The target was a cytochrome P460 domain-containing protein from Rhodobacterales.

Target sequence: MIRTIIAASAVICIAGTAHAADTCVIKGDHWDLDDAGVAALYNCMSARMVTGYTKGDDPVAPVYRDWTQTATRAAVAGAHGERFLLTFANDIAAPEYLKFASEGVEIPVGGVLAKESIKIGKEGKARIGPLFIMTKVGLDDAPDTGGWLYSGVQPNGKPLKFKQAFCHDCHVGWESQDALAYPLEEVRVSATQ

Starting minibinder: QEVIEFTADTFTMDDQELFSAQMFEILDLIEKASGEGKKKLKEQYRQFMNNFYDAFIEYNEQQ

Here is the predicted structure of the unmutated complex.
């Protein structure tokens, strides 16, 4: 009696203490994760991303989650190193962005896009990726990048360091839609009248 | 293989220019290719992009 009860209780307690690490681990290939699996990943990771990004003093980090979410969920894209990506658009950017137009697009000056990222590493372990930011500052201030200023916030809150041309060299491929790489069509939020 | 590999341990800010130059080179090769050759180049492009981003992000995390 004592051996069975004590041993079982000790094992249960030990197993319970390991669960926090397992809640941010996916099963199988990240390309094959279904909607429920993505939701579970995001439930595990979501607060950690904002906590990480707000460790520094970036002005977008504490506010972007209040903006308009542009997709129904995060999705894996080939760009940004096959990370799960989810883009939020501020009140200036959202009306034009949510048209998902392929041409004639112009985000007004002051429009900001914030793109969260999650990397799936070895053994399905999720890691917070950078927050990628695009700010429309206008052609007078950013003539070489279509009026866009690119920035980023690391998971530890420090600025992500890079050259503007690095970001724009890929984004210019969507020049007809103001350098906007929209979410995958299947996860775009529905445009309302 | 002609594709540059990046590592976080040896990463420099000049690697962004090497990345962009090779990215455009691979994209140009893809545009000109067809059939199985195009498919192979697209897979090389995917691996190239993933390699750079992982090295770049890991380098930034170490700063």
């Amino acid at each position: 009696m004592i051996r069975t009860i004590i041993a079982a209780s000790a094992v249960i307690c030990i197993a319970g203490t390991a669960h926090a690490a397992d809640t941010c681990v996916i099963k199988g290939d990240h390309w094959d994760l279904d909607d429920a699996g993505v939701a579970a990943l995001y439930n595990c990771m979501s607060a950690r991303m904002v906590t990480g990004y707000t460790k520094g003093d970036d002005p977008v980090a504490p506010v972007y989650r209040d903006w308009t979410q542009t997709a129904t969920r995060a999705a894996v894209a080939g760009a940004h190193g096959e990370r799960f990506l989810l883009t939020f658009a501020n009140d200036i950017a959202a009306p034009e962005y949510l048209k998902f137009a392929s041409e004639g697009v112009e985000i007004p000056v002051g429009g900001v896009l914030a793109k969260e990222s999650i990397k799936i590493g070895k053994e399905g372990k999720a890691r917070i990726g950078p927050l990628f930011i695009m700010t429309k500052v206008g052609l007078d201030d950013a003539p070489d990048t279509g009026g866009w200023l690119y920035s980023g916030v690391q998971p530890n809150g420090k600025p992500l360091k890079f050259k503007q041309a690095f970001c724009h060299d890929c984004h210019v491929g969507w020049e007809s839609q103001d350098a906007l790489a929209y979410p995958l069509e299947e996860v775009r939020v529905s445009a309302t009248q | 293989q002609e594709v540059i590999e990046f590592t976080a341990d040896t990463f420099t800010m000049d690697d962004q220019e090497l990345f962009s130059a090779q990215m455009f080179e691979i994209l140009d090769l893809i545009e000109k290719a067809s059939g199985e050759g195009k498919k192979k180049l697209k897979e090389q492009y995917r691996q190239f992009m993933n390699n750079f981003y992982d090295a770049f992000i890991e380098y930034n995390e170490q700063q």

All structures and outcomes described here were computed, so every statement about binding is a prediction rather than a measurement.

## Mutant 1: Q16K/F56S

Q16K/F56S came out far behind its parent, the starting design, in the prediction. In the parent, Q16 on helix 1 lay against target F162 and F166 and hydrogen-bonded to the backbone of target K163. From helix 2, binder F56 met the same phenylalanines and target L160.

The mutant could not be placed reliably on the target. Adding a charge beside this hydrophobic patch and removing a ring from it could each have done harm.

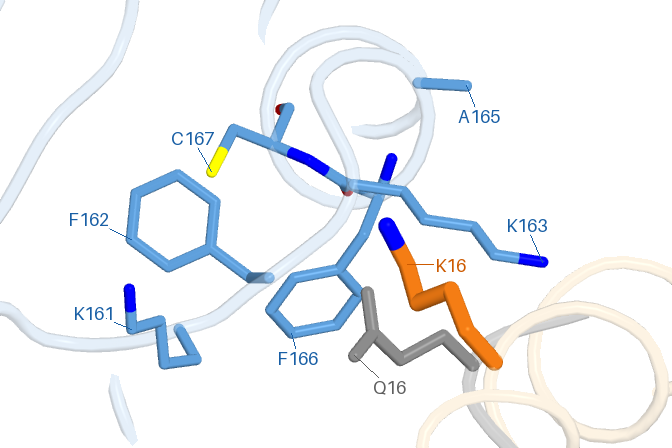
Q16K laid onto the parent's pose near target F162, K163 and F166, with the old side chain gray, the new one orange and target residues blue. The close-ups each come from a single predicted structure, whose polar contacts are dashed; the text counts only contacts that most of the models share.

## Mutant 2: R46L/F52A

The prediction put R46L/F52A about level with the parent, which was kept. On helix 2, leucine gave up arginine's salt bridge to target E82 but still touched that residue and also reached target W31 and G78. Alanine lost the contact that binder F52 had made with target F166, and binder E61 lost a backbone hydrogen bond to target Q154. The new packing may have offset these losses, or they may have mattered little.

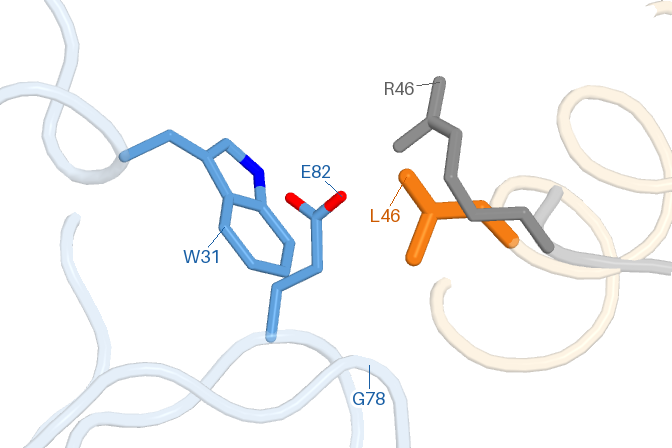
R46L with target W31, G78 and E82.

## Mutant 3: S20K/I57W

With S20K/I57W, the design fell far behind in the prediction. The parent's S20, on helix 1, hydrogen-bonded to target D169, while its I57, on helix 2, rested on target P130. No trustworthy pose emerged for the mutant. Both replacements were bulkier, so crowding was a plausible cause, though it could not be traced to either site.

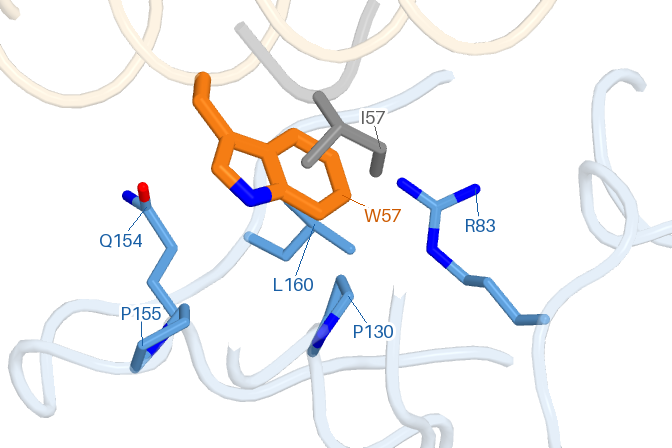
I57W near target R83, P130 and L160.

## Mutant 4: N50I

N50I came out ahead in the prediction and became the parent. Like asparagine before it, isoleucine at this helix 2 position lay against target G81 and E82. Glycine leaves a loop's backbone accessible, and a compact nonpolar side chain may have covered that surface better than an amide, which is costly to strip of water. Binder E61 also gained a salt bridge to target R127.

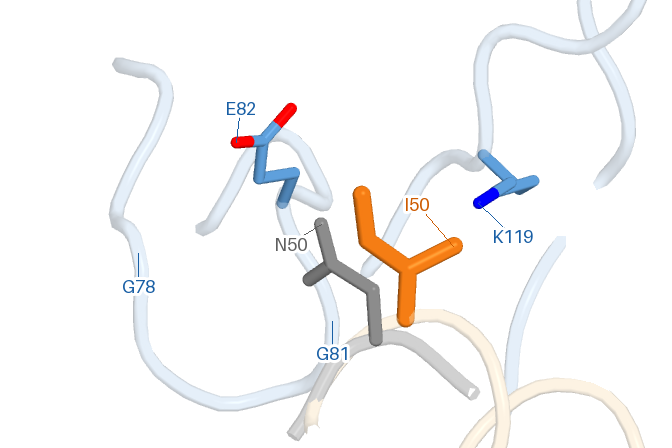
N50I beside target G78, G81, E82 and K119.

## Mutant 5: I50M

Editing the same position again, I50M finished behind the new parent in the prediction. Methionine touched target G81 and E82 just as isoleucine had, so the contacts alone did not explain the difference. Its flexible chain may have fitted the loop less snugly than the branched isoleucine, which stayed.

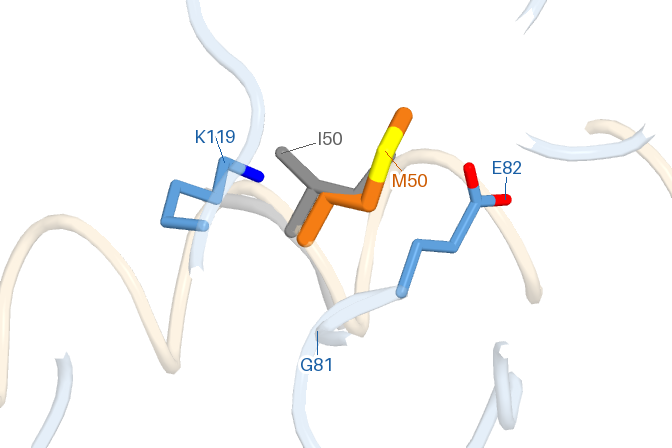
I50M beside target G81, E82 and K119.

## Mutant 6: F24K/E61N

F24K/E61N roughly tied with the parent in the prediction and was not carried forward. On helix 1, lysine kept phenylalanine's contact with target D169 and added a salt bridge to it. Near the end of helix 2, asparagine lost glutamate's salt bridge to target R127 but preserved the backbone hydrogen bond to target Q154. Binder Q16 also stopped packing against target K163. Gains and losses may have cancelled, or each may have been small, as is common for salt bridges exposed to water.

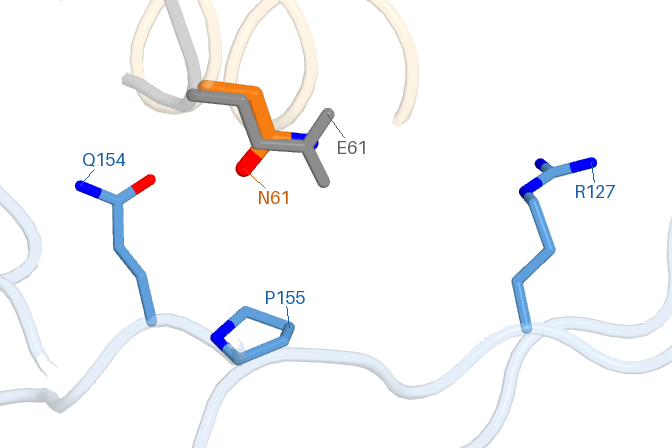
E61N with target R127, Q154 and P155.

## Mutant 7: I57E

In the prediction, I57E came out behind. The parent's isoleucine lay against target R83 and P130. Glutamate still touched the proline and formed a salt bridge with the arginine, while binder N60 gained packing against target Q154. The new charge pair apparently did not repay the cost of putting a carboxylate against a nonpolar proline ring.

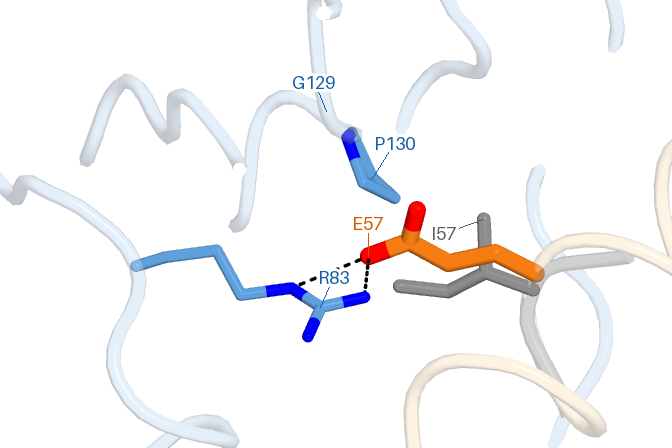
I57E next to target R83, G129 and P130.

## Mutant 8: D54W

D54W dropped far behind the parent in the prediction. Aspartate at this helix 2 position had formed salt bridges with target R83 and K119, whereas the mutant had no dependable placement. Tryptophan removed the negative charge facing these basic residues and added considerable bulk, and either effect could have disrupted the interface.

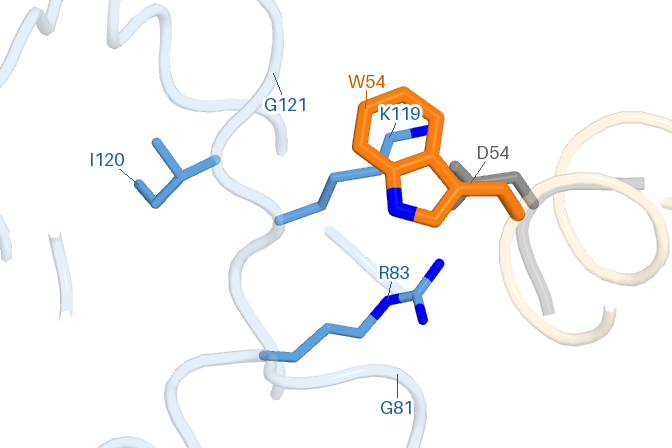
D54W near target G81, R83 and K119.

## Mutant 9: Y53Q/D54Y

The pair Y53Q/D54Y also landed far behind in the prediction. On the parent's helix 2, Y53 spanned target H80, G81 and F166, next to the salt bridges from binder D54 to target R83 and K119. The mutant's pose was too uncertain to show new contacts. Another aromatic replacement of the aspartate could have been enough to explain the result, so the cost of Y53Q remained unknown.

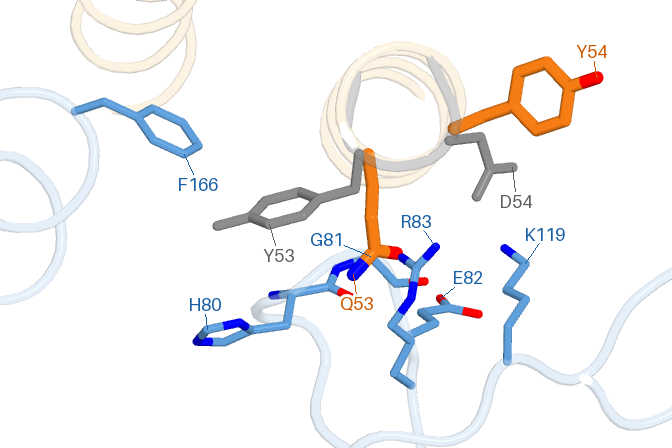
Y53Q/D54Y laid onto the parent's pose, with target H80, G81, R83, K119 and F166.

## Mutant 10: F24L

F24L left the prediction essentially unchanged, and the parent was retained. Phenylalanine had touched target D169, while the smaller leucine found no consistent partner on the target. This suggested that the ring contributed little, in keeping with the limited attraction between a nonpolar side chain and an aspartate.

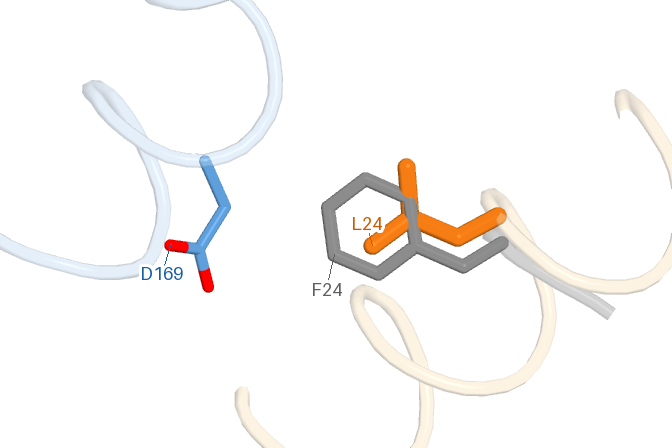
F24L with target D169.

## Mutant 11: E17Y/R46H

The prediction placed E17Y/R46H far behind the parent. On helix 1, tyrosine lay against target K163 but could not replace glutamate's salt bridge to it, and binder D14 lost its bridge to the same lysine. At binder position 46, arginine's packing and salt bridge with target E82 gave way to a hydrogen bond from histidine.

Charge pairing thus suffered on both helices. The earlier tolerance of R46L/F52A cast some suspicion on E17Y, but neither edit was tested alone.

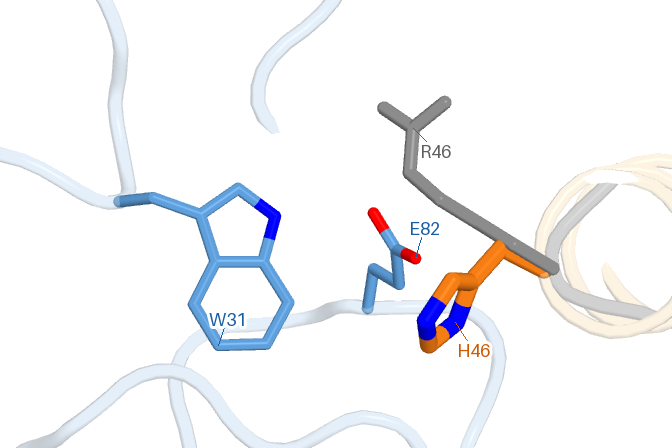
R46H with target W31 and E82.

## Mutant 12: I57M

I57M trailed the parent in the prediction. Methionine kept the contact with target P130 but exchanged target R83 for L160, and binder Q16 lost its packing against target K163. Since both glutamate and methionine fell behind here, isoleucine's branched shape probably mattered along with its nonpolar character.

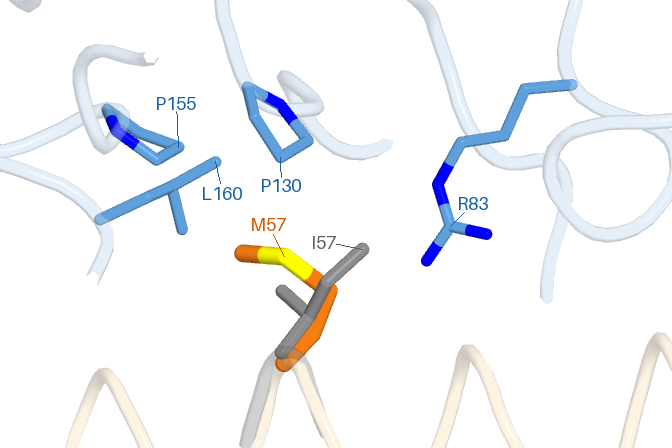
I57M among target R83, P130, P155 and L160.

## Mutant 13: E61L

E61L came out about even in the prediction and was not adopted. Leucine rested against target Q154, without the parent's backbone hydrogen bond to that residue or its salt bridge to target R127. Together with F24K/E61N, this suggested that the bridge was dispensable and unlikely to be the main reason N50I had come out ahead.

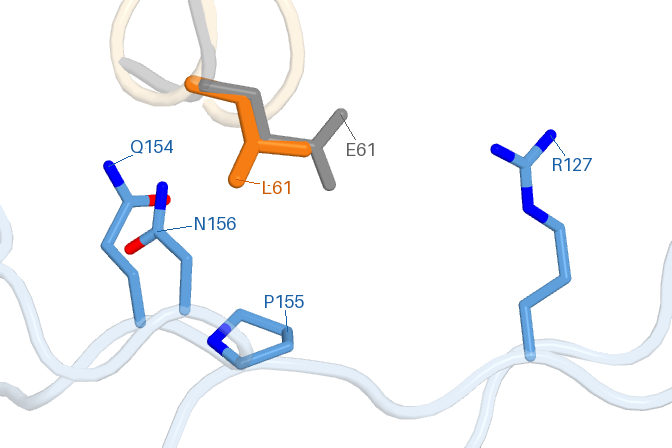
E61L near target R127, Q154, P155 and N156.

## Mutant 14: D54E

With D54E, the prediction stayed about level, so aspartate remained. The longer glutamate kept the salt bridge to target R83 and paired with target R127 in place of K119, while binder I50 lost contact with target G81. Set beside the aromatic replacements, this result implied that an acidic side chain mattered more here than its exact partners.

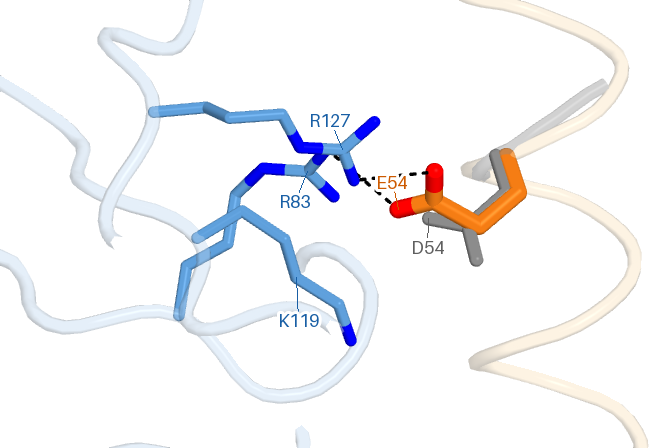
D54E with target R83, K119 and R127.

## Mutant 15: E17D

E17D moved ahead in the prediction and joined N50I in the parent. Both acids formed a salt bridge from helix 1 to target K163, so no change of partner accounted for the gain. Aspartate is shorter by a methylene group and may have held the charge in place with less loss of side-chain freedom.

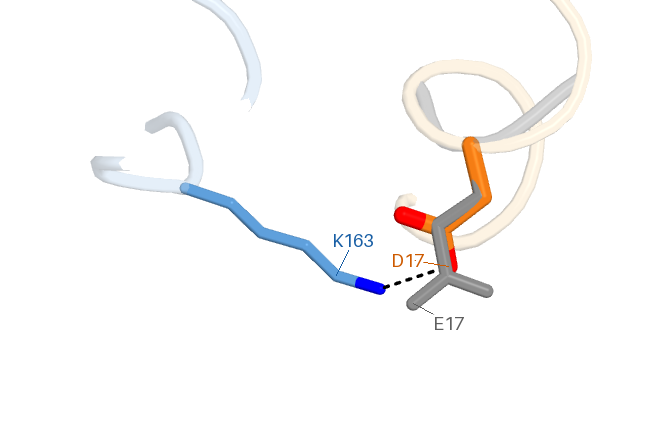
E17D with target K163.

## Mutant 16: Y53L

Against this updated parent, Y53L came out behind in the prediction. Leucine still met target H80 and G81 but no longer reached target F166. The longer, flat tyrosine side chain probably served to connect the target's loop with its hydrophobic patch, a distance that leucine did not cover.

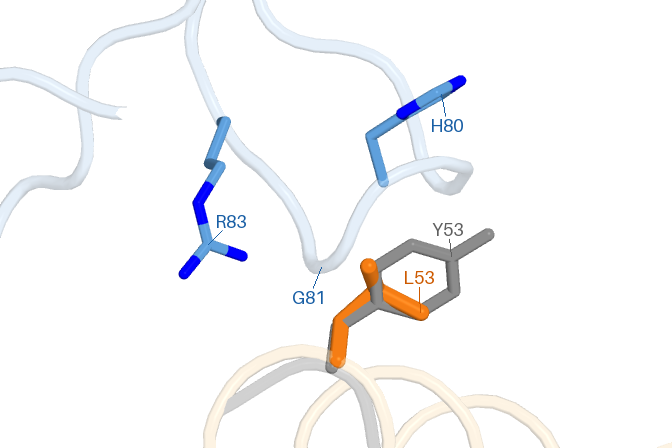
Y53L with the parent laid onto the mutant's pose, beside target H80, G81 and R83.

## Mutant 17: Q16R

Q16R sent the design far behind in the prediction. Glutamine had packed against target F162, K163 and F166 and hydrogen-bonded to the K163 backbone. Arginine kept only F166 as a partner, touching it and bonding to its backbone.

The losses spread to neighbouring residues: binder M13 left target F162, and binder D14 and D17 lost their salt bridges to target K163. A long, positive side chain seemed poorly suited to a site beside a lysine, as Q16K/F56S had also hinted.

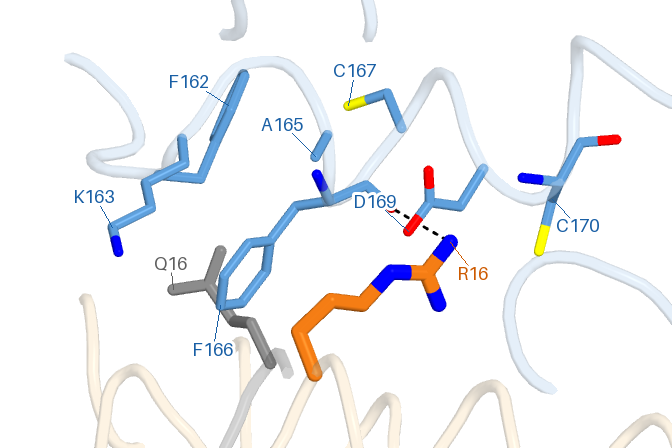
Q16R among target F162, K163, F166 and D169.

## Mutant 18: Q16F/M23R

Q16F/M23R came out far ahead in the prediction, and both helix 1 edits were kept. Phenylalanine gave up glutamine's hydrogen bond but still lay against target F162, K163 and F166. Methionine had touched target D169 and C170, whereas arginine kept the C170 contact and hydrogen-bonded to the D169 backbone. Elsewhere, binder D17 gained packing against target K163, as did binder N60 against target Q154 and K161, while binder D14 lost its salt bridge to K163.

An aromatic ring plausibly suited the target's phenylalanines, and arginine may have secured the more polar region nearby. Neither edit was tried alone, so the gain belonged to the pair.

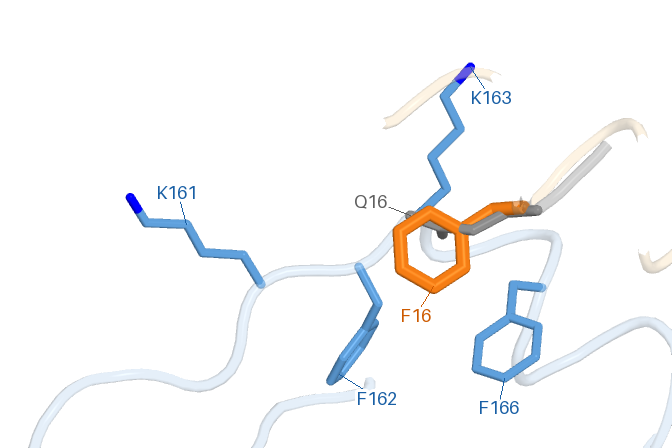
Q16F among target K161, F162, K163 and F166.

## What the predictions favored

The best design carried Q16F/E17D/M23R/N50I. It came out far ahead of the start in the prediction, with a confidently modelled interface.

Final sequence: QEVIEFTADTFTMDDFDLFSAQRFEILDLIEKASGEGKKKLKEQYRQFMINFYDAFIEYNEQQ

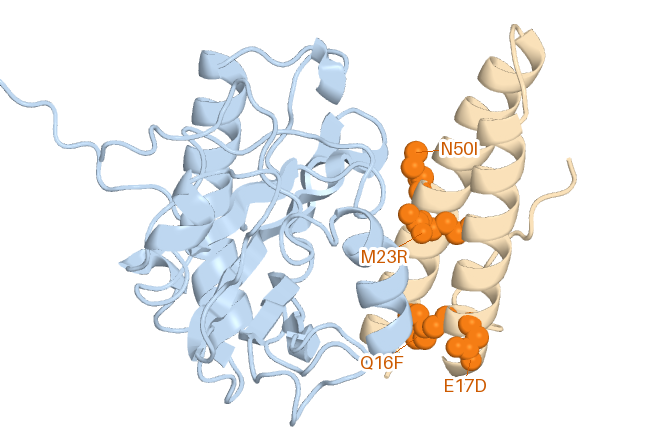
The whole final complex, with the target pale blue, the binder pale orange and side chains that differ from the start as orange spheres.

The predictions favored a nonpolar, largely aromatic surface over target L160, F162 and F166. Binder M13, F16, F19, F52, Y53 and F56 supplied it, with Y53 also reaching the target's H80 and G81. At binder position 50, isoleucine was preferred to asparagine or methionine against target G81 and E82. At position 57, it was preferred to glutamate or methionine against target P130.

Around this surface, the predictions favored acids facing the target's basic residues: aspartate at binder position 17 for K163, and either aspartate or glutamate at 54 for R83. Binder S20 and R23 hydrogen-bonded to target D169, and binder N60 to target Q154 and K161, although their separate contributions were untested. Binder positions 24 and 61 tolerated the replacements tried, as did 46 and 52 in R46L/F52A.

The clearest things to avoid for predicted binding were arginine at binder position 16, a bulky aromatic at 54 and a shortening of Y53 to leucine. Lysine at 16 or 20, tyrosine at 17, histidine at 46, glutamine at 53, serine at 56 and tryptophan at 57 also warranted caution, though each fell behind only as part of a pair.